# Fitting an antibody to the charged surface of heat shock protein 15

This site on heat shock protein 15 from Pseudomonadota mixes acidic side chains, an arginine, small hydrophobic groups and exposed backbone across strands, loops and helices. Water already suits its polar groups well, so a binder has to replace the hydrogen bonds it takes away while fitting an uneven surface.

The target sequence is: MRLDKWLWAARFYKTRRLATDEINKGRVKVNGSEAKPARNVAVGDLLTIRKLQTIFEVEVRQLIEQRGPASVATTMYTETDESIKRREHERELRRLSPQPSSETLTSRDKRRLRDVKQGKIF

The starting antibody Fv is: VH: EVKLVESGGGLVQPGGSLTLSCATSGFIFSLRHMYWVRQTPEKRLEWVAYIAPDGSNAYYSDAVKGRFTISRDNAKNTLFLQMSRLKSEDTAVYYCARHSYGALYYWGQGTSVTVSS VL: DVVMTQTPLSLPVSLGDQASISCRSSQSLLQLNTGDLLHWYLQKPGQSPKLLIYKVSNRASGVPDRFSGSGSGTDFTLKISRVEAEDLGVYFCSQDIGNFRVTFGGGTKLEIK

Modelled complex:
């Protein structure tokens, strides 16, 4: 199954043309290597997908050729633990990053921000 | 630390019903593919059911299709197996398992189900 | 369903011996880019199964390097270079070729002579 078709069917991109374009820009890797849109993917492949400010790392679970509803798309891959940890770490940093004045930060908020920046919580 | 804890097993008569639970912690449950696997008295491992991360898709082994229902409550981080029309062949230790790295990486301790008259 | 066949069913060894367990599948487990979707589990007495090796040859976290896996297609082997007492138990191979219907071998009991 072609990489561009899989990415579209799994709902990483709204159109197959967009998937093709993003692959050609080098924003998708297969097993650590840059790929062409026509590259065949298989179950067990590790895909790195760079979207704006977010990087997904997913393992291919299913090769479904049709683009179904989002509920079907979630069966097609599993996100790696490291990818989830990274995204939740970045999400927590964004939640804490608009700095209130020092008068409004509690000791708990300051401690939490330090722990997130150090990777101790996510 | 990833934790999976099954409960709800017991002794049941043939034709009876039982619901198993698997309480989870230490990971984002709503993003994970989850499984029930059973071990027969002969120690054979058999896949029972699969459920997708959002709970909308489930697949069953032929041995249990139509009799068992897998479900999940993502707000409570809990996986379920509703078993009905139980047969002696359903006697086993039931494990919940979390898929990672292409395999069933994390297993609970299991809960025992005995179907006997 | 993919049928998984293990041999031997029982493997008596002395501590320090090399052990070898065979697993055969009824169809190829090979995937185009990542190799074969064949996994090994160890179930120690009184415990649940624990992942030992995934995708033929990758050791799970905390698994010693005396465990190694090899094979391709339909024929796979697990080797233990020097058996220790903690290695005793039942070994299972399994497959997960992307239809969510995981199947397991019948098990191989590693036990002391």
């Amino acid at each position: 199954m072609r990489l561009d078709k899989w990415l579209w069917a799994a709902r990483f991109y709204k159109t197959r043309r967009l998937a093709t374009d993003e692959i050609n820009k080098g924003r998708v890797k297969v097993n650590g290597s840059e790929a062409k849109p026509a590259r065949n993917v298989a179950v067990g492949d590790l895909l790195t997908i760079r979207k704006l400010q977010t990087i997904f790392e997913v393992e291919v679970r299913q090769l479904i050729e049709q683009r179904g509803p989002a509920s079907v798309a979630t069966t097609m891959y599993t996100e790696t633990d490291e990818s989830i940890k990274r995204r939740e770490h970045e999400r927590e940093l964004r939640r804490l990053s608009p700095q209130p004045s020092s008068e409004t930060l509690t000791s708990r908020d300051k401690r939490r921000l330090r722990d997130v920046k150090q990777g101790k919580i996510f | 630390e990833v934790k999976l804890v099954e409960s709800g097993g017991g002794l049941v008569q043939p034709g009876g019903s039982l619901t198993l639970s698997c309480a989870t912690s230490g990971f984002i449950f709503s993003l994970r593919h989850m499984y029930w696997v059973r071990q027969t008295p002969e120690k054979r491992l058999e896949w029972v059911a699969y459920i997708a991360p959002d709970g909308s898709n489930a697949y069953y082994s032929d041995a249990v299709k139509g009799r068992f229902t897998i479900s999940r409550d993502n707000a409570k981080n809990t996986l379920f197996l509703q078993m009905s029309r139980l047969k002696s062949e359903d006697t086993a230790v039931y494990y919940c398992a979390r898929h990672s790295y292409g395999a069933l990486y994390y297993w609970g301790q299991g809960t025992s189900v005995t179907v006997s008259s | 369903d993919v049928v998984m066949t293990q041999t031997p069913l029982s493997l008596p060894v002395s501590l320090g011996d090399q052990a070898s367990i065979s697993c055969r599948s009824s169809q190829s487990l090979l995937q185009l880019n990542t190799g074969d979707l064949l996994h090994w589990y160890l179930q120690k007495p009184g415990q649940s199964p624990k992942l030992l090796i995934y995708k033929v040859s990758n050791r799970a976290s905390g698994v010693p390097d005396r465990f190694s896996g090899s094979g391709s297609g339909t024929d796979f082997t697990l080797k233990i270079s020097r058996v220790e007492a903690e290695d005793l138990g039942v070994y299972f191979c399994s497959q997960d070729i992307g239809n969510f219907r995981v199947t397991f071998g019948g098990g191989t009991k590693l036990e002391i002579k």

Every structure and binding outcome described here comes from computational prediction, and none has been measured. Antibody residues carry the prefix VH or VL, and residues without a prefix belong to the target. Numbering runs sequentially along each chain. Each trial modifies the best design so far, called the baseline, and is judged against it.

## The helical face and the neighbouring loop

Trial 1 combines VH H33L with VL K55R, and predicted affinity falls sharply. In the baseline, VH H33 rests against T75 and T78 and hydrogen bonds to the backbone of Y77, while VL K55 forms a salt bridge with E59. Leucine cannot make that hydrogen bond, and arginine keeps the charge but changes its reach. Either could matter, but the variant cannot be placed reliably on the target.

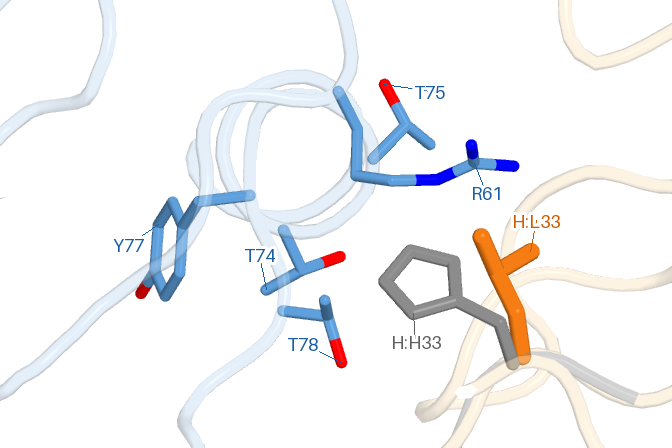
VH H33L is overlaid on the baseline pose near T75, Y77 and T78, with the old side chain gray, the new one orange and target residues blue. Here and below, any dashes link polar atoms that lie close in one sampled model; only those that persist from model to model count as bonds in the text.

For VH Y50L with VL N33L in trial 2, modelled affinity is severely compromised. VH Y50 only grazes T75, whereas VL N33 hydrogen bonds to D45 and the backbone of N40. Replacing that amide with a hydrocarbon may leave its polar partners unsatisfied, although the new pose is uncertain and the loss of the tyrosine may also contribute.

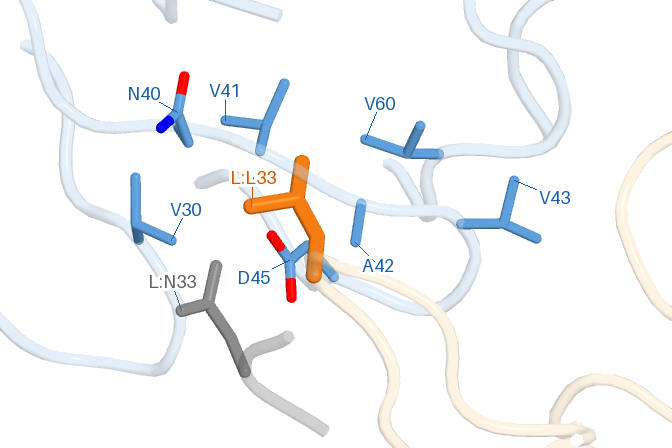
VL N33L is overlaid on the baseline pose beside N40, V43 and D45.

Trial 3 pairs VH H33R with VL L37A, and the predicted binding outlook is negative. The arginine merely brushes T78, giving up the histidine's packing and its bond to Y77, and the alanine loses the leucine's contact with V43. The antibody shifts, so that VH S30 bonds to R91 and VH L31 moves from I84 to R87 and E88, while VH R32 lets go of the E79 backbone. The new contacts apparently do not repay the losses.

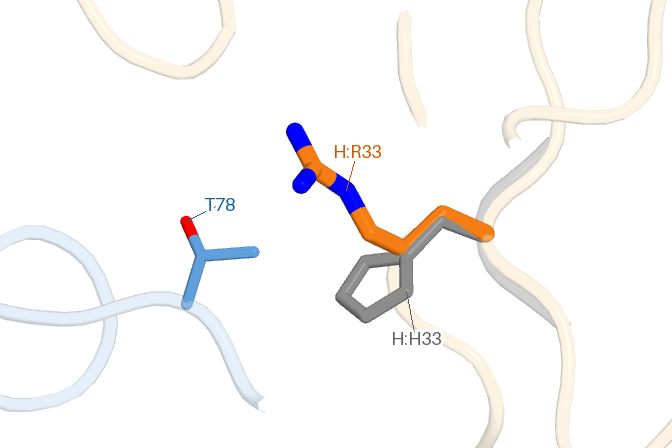
VH H33R is shown near T78, with the old binder laid onto the new pose.

Trial 4 introduces VH L31V, VH H99Q and VL F100L. The computed outcome is a decline in binding. In the baseline, VH L31 touches I84, VH H99 lies against R61 and hydrogen bonds to it, and VL F100 covers R61, Q62 and T75. Flat rings pack well against arginine, so removing them may loosen the fit around R61, but there is no dependable pose to confirm this.

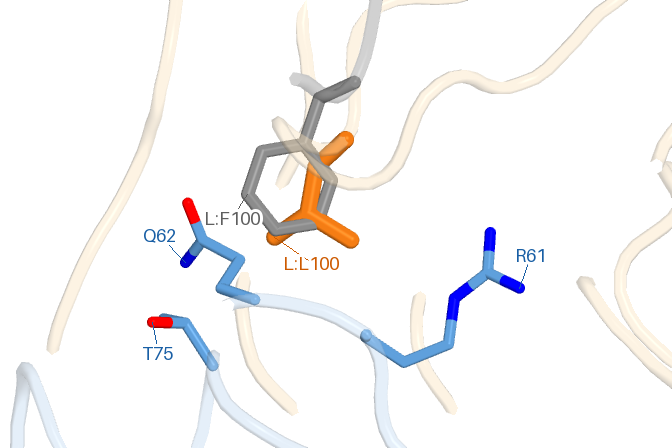
VL F100L is shown with R61, Q62 and T75.

## Around the charges of D45 and R61

Under VL G35K alone in trial 5, predicted affinity rises sharply. The glycine has no steady target contact, while the lysine forms a salt bridge with D45. Elsewhere, VH R32 gains a hydrogen bond to T78, VH H33 meets R61 and the backbone of VH Y101 bonds to E59. Some contacts go, including the bond from VL N33 to N40.

The gain belongs to this substitution, plausibly through both charge pairing and the wider adjustment. VL G35K joins the baseline.

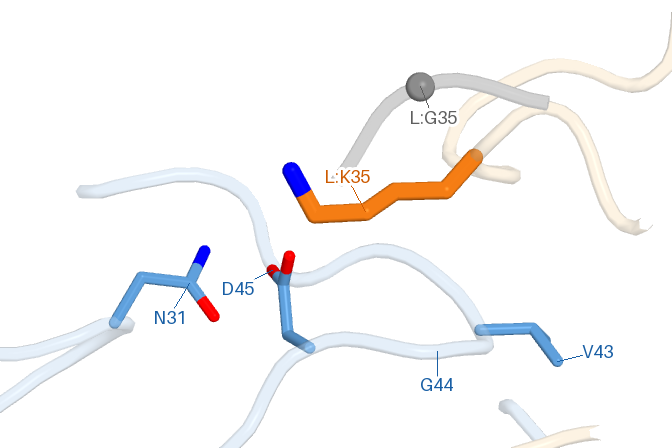
VL G35K is shown beside the target's N31, V43, G44 and D45.

With VH H33W, VL N33M and VL K35L in trial 6, expected affinity is badly compromised. Leucine removes the charge that pairs with D45, and tryptophan puts a much larger ring where histidine fits among R61, T75 and T78. VL N33 now bonds to V43 backbone to backbone, which methionine could in principle preserve. No reliable pose emerges, so lost charge and crowding remain possible explanations only.

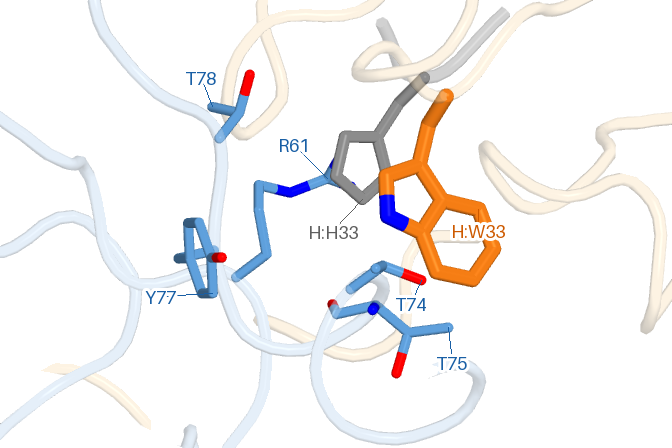
VH H33W is overlaid on the baseline pose among R61, T75, Y77 and T78.

Trial 7 tests VH Y35E with VH Y50L, and the modelled outlook for binding is negative. VH Y35 hydrogen bonds to R61 and VH Y50 lightly touches it, but neither replacement holds a target contact. VH H33 also loses its hold on R61, Y77 and T78. Glutamate might seem a natural partner for arginine, yet it is shorter than tyrosine and may simply fail to reach.

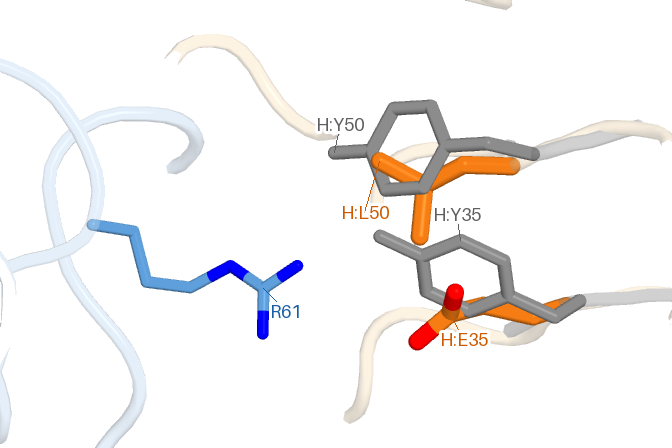
VH Y35E and VH Y50L are shown with R61.

## The VH loops along S71 to T80

Trial 8 makes the substitutions VH N57H and VH Y101T. The predicted result is an improvement in binding. Where the asparagine touches T75, the histidine lies across S71, V72 and T75. The threonine only skims E59, giving up the tyrosine residue's backbone bond to E59 and its packing against T80. Broader coverage of the helix is a plausible reason for the gain, though neither substitution is tested alone. Both are carried forward.

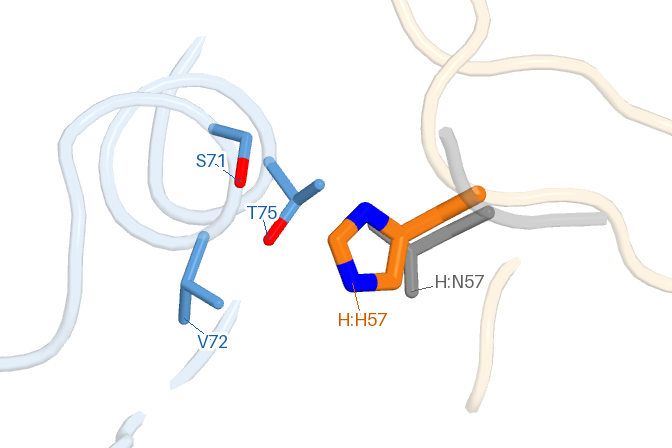
VH N57H is shown against S71, V72 and T75.

Under VH A52S, VH A103P and VL Q31S in trial 9, computed affinity goes up. VH position 52 grazes T75 before and after, and the other two positions have no steady target contact in either form. Nearby, VL N33 picks up packing against L63. Proline may help by restricting its loop's flexibility, but the direct contacts do not explain the result. All three enter the baseline.

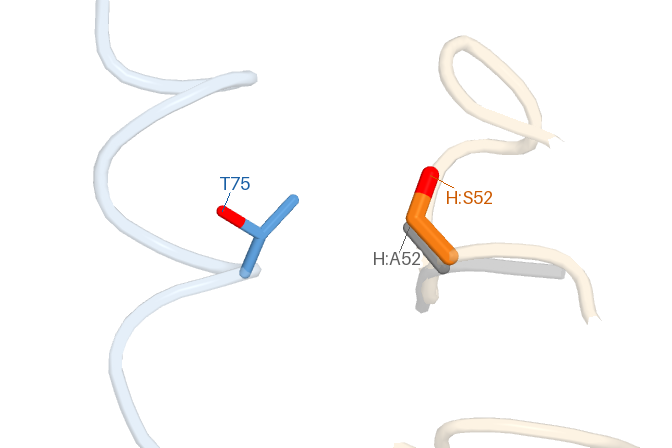
VH A52S is shown next to T75.

For VH H33Y with VH H99K in trial 10, predicted affinity is heavily compromised. Both baseline histidines sit against R61 and T78, with VH H33 bonding to the Y77 backbone and VH H99 to R61. Tyrosine needs more room, and lysine would bring a positive charge close to the arginine. These are inferences from the baseline, since the variant's placement is uncertain.

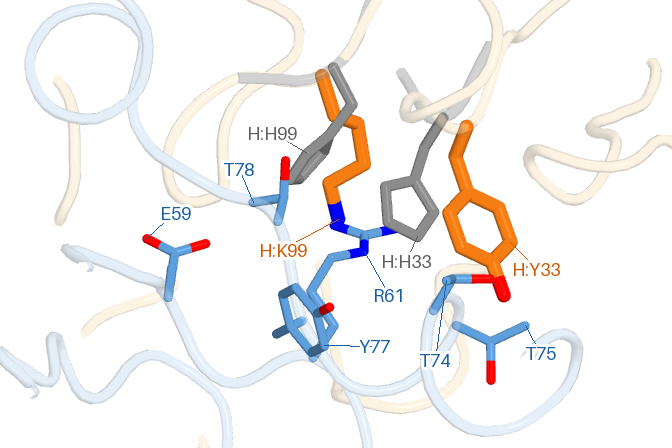
VH H33Y and VH H99K are overlaid on the baseline pose near E59, R61, Y77 and T78.

Trial 11 combines VH S52T with VL F100Y, and the expected binding outlook is negative. Threonine, like serine, makes only glancing contact with T75. The tyrosine keeps the packing against R61 and T75, trades Q62 for T78 and hydrogen bonds to the T75 backbone. Meanwhile, VH H33 loses T75, VH Y35 loses its bond to R61 and VH D54 leaves S71. An added hydrogen bond does not ensure a better design, though the cost cannot be assigned to either substitution.

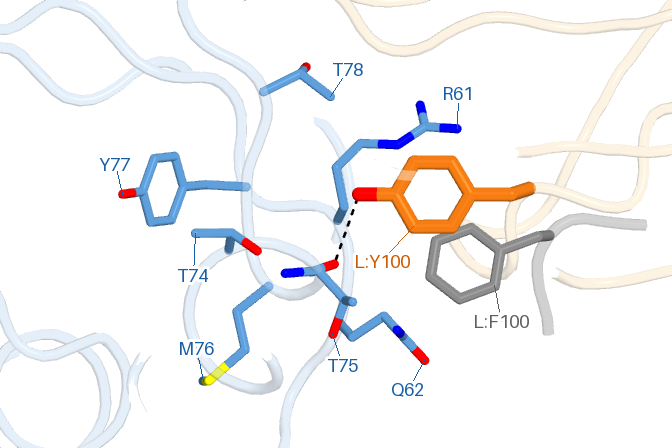
VL F100Y is shown with R61, Q62, T75 and T78.

Trial 12 introduces VH A58S. The modelled outcome is essentially no change in binding. Neither residue makes a lasting target contact, so the added hydroxyl appears to have nothing to engage. The baseline keeps alanine.

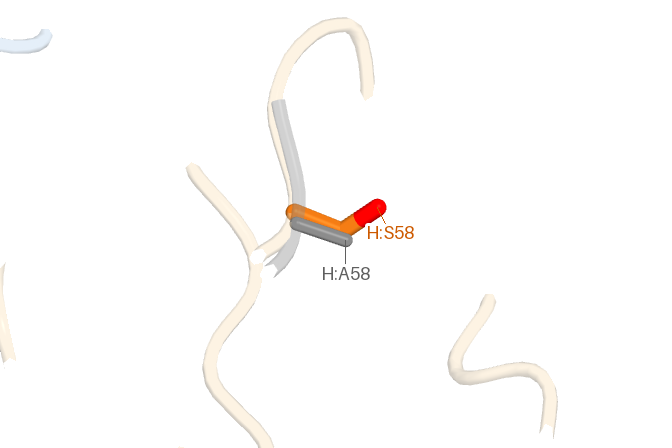
VH A58S is shown with no target residue close enough to draw.

## The patch around D81

Under VH R32S, VH S56L and VH R98N in trial 13, predicted affinity drops steeply. Both arginines form salt bridges with D81, and VH R32 also bonds to the E79 backbone. Their replacements make no steady target contact, and the bonds from VH Y35 and VH H99 to R61 disappear too. The leucine does settle against S71, but that seems a poor return for stripping an acidic residue of its partners.

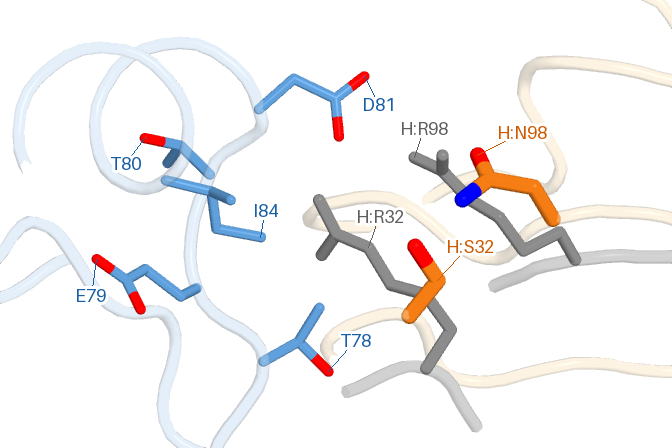
VH R32S and VH R98N are shown near E79, D81 and I84.

With VH Y106R in trial 14, computed affinity is largely unaltered. The tyrosine just reaches D81, and the arginine finds no stable partner on the target. Positive charge in the neighbourhood of an acid is apparently not enough without the geometry to pair them. The baseline keeps tyrosine.

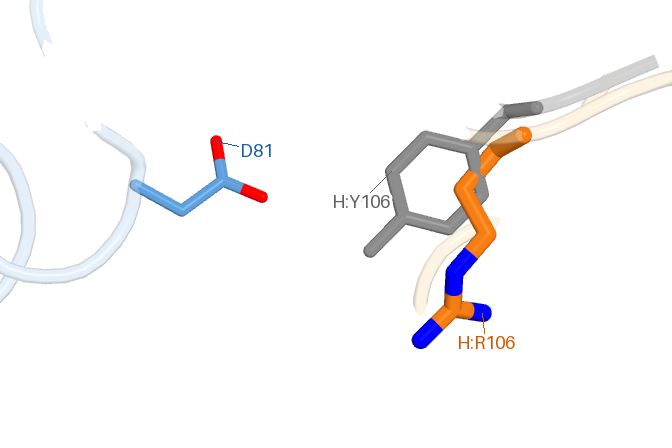
VH Y106R is shown with D81.

Trial 15 pairs VH R32K with VH H33Y, and the predicted outlook for binding is strongly negative. Lysine retains the charge but lacks arginine's branched tip, which may help VH R32 engage both D81 and the E79 backbone. Tyrosine again replaces the histidine that fits among R61, T75 and T78. Without a trustworthy pose or a separate test, it is unclear whether the lysine alone would be tolerated.

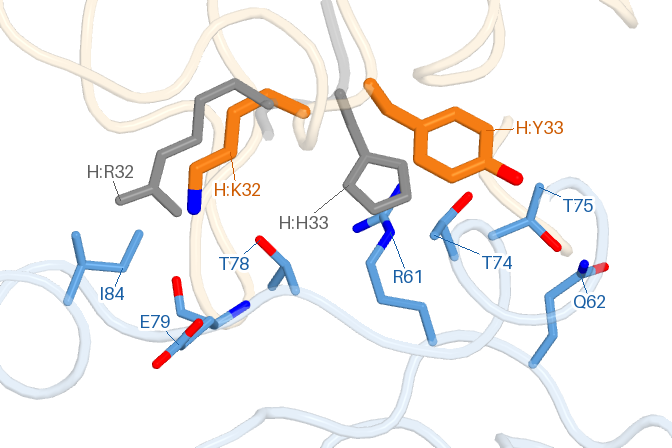
VH H33Y and VH R32K are overlaid on the baseline pose near R61, T75, T78 and E79.

## The VL ring beside R61 and Q62

Trial 16 makes the substitution VL F100W. The expected outcome is little or no change in binding. Tryptophan preserves the contacts with R61, Q62 and T75, reaches Y77 and bonds to the T75 backbone. However, VH H33 loses T75, and VH Y35 and VH H99 lose their bonds to R61. Gains and losses seem to cancel, and the baseline keeps phenylalanine.

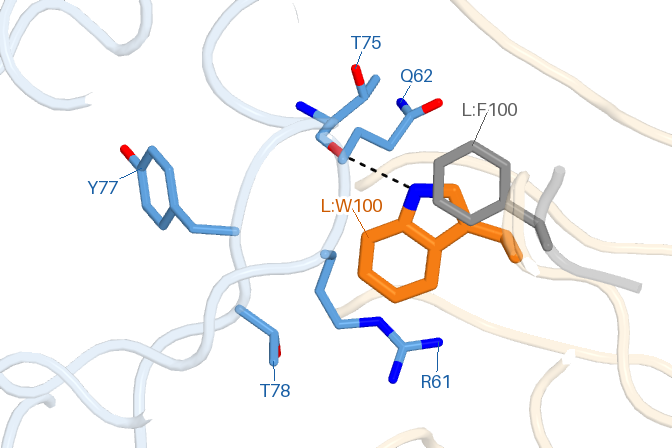
VL F100W is shown with R61, Q62, T75, Y77 and T78.

## What this surface asks of a binder

The best design overall carries VH A52S, VH N57H, VH Y101T, VH A103P, VL Q31S and VL G35K. It is predicted to bind far better than the starting antibody, and its interface is modelled with confidence.

Its sequence is: VH: EVKLVESGGGLVQPGGSLTLSCATSGFIFSLRHMYWVRQTPEKRLEWVAYISPDGSHAYYSDAVKGRFTISRDNAKNTLFLQMSRLKSEDTAVYYCARHSTGPLYYWGQGTSVTVSS VL: DVVMTQTPLSLPVSLGDQASISCRSSQSLLSLNTKDLLHWYLQKPGQSPKLLIYKVSNRASGVPDRFSGSGSGTDFTLKISRVEAEDLGVYFCSQDIGNFRVTFGGGTKLEIK

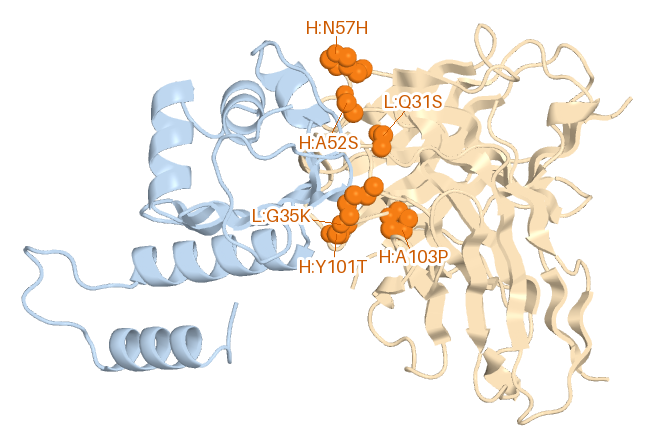
The final complex is shown with the target pale blue, the binder pale orange and the side chains that differ from the start as orange spheres.

The predictions favor positive side chains placed within reach of the target's acids: VH R32 and VH R98 at D81, VL K55 at E59, and VL K35 beside D45. VL G35K is the only substitution with a predicted gain of its own. In the final model, that lysine lies against G44 and D45 and bonds to V43 through its backbone, so its value may go beyond the salt bridge it first makes.

Around R61 and T75, the models favor rings. VH H33 and VH H99 combine compact packing with hydrogen bonds, VH Y35 reaches R61, and VH H57 covers V72 and T75. At VL position 100, phenylalanine and tryptophan fare about equally. Every variant that replaces VH H33 or VL N33 is predicted to bind worse, although each also carries other substitutions.

The predictions argue against removing the partners of D81, swapping hydrogen-bonding residues for hydrophobic ones, or putting longer or bulkier side chains in place of the central histidines. They favor new contacts that leave the core of the interface around R61 and D81 in place.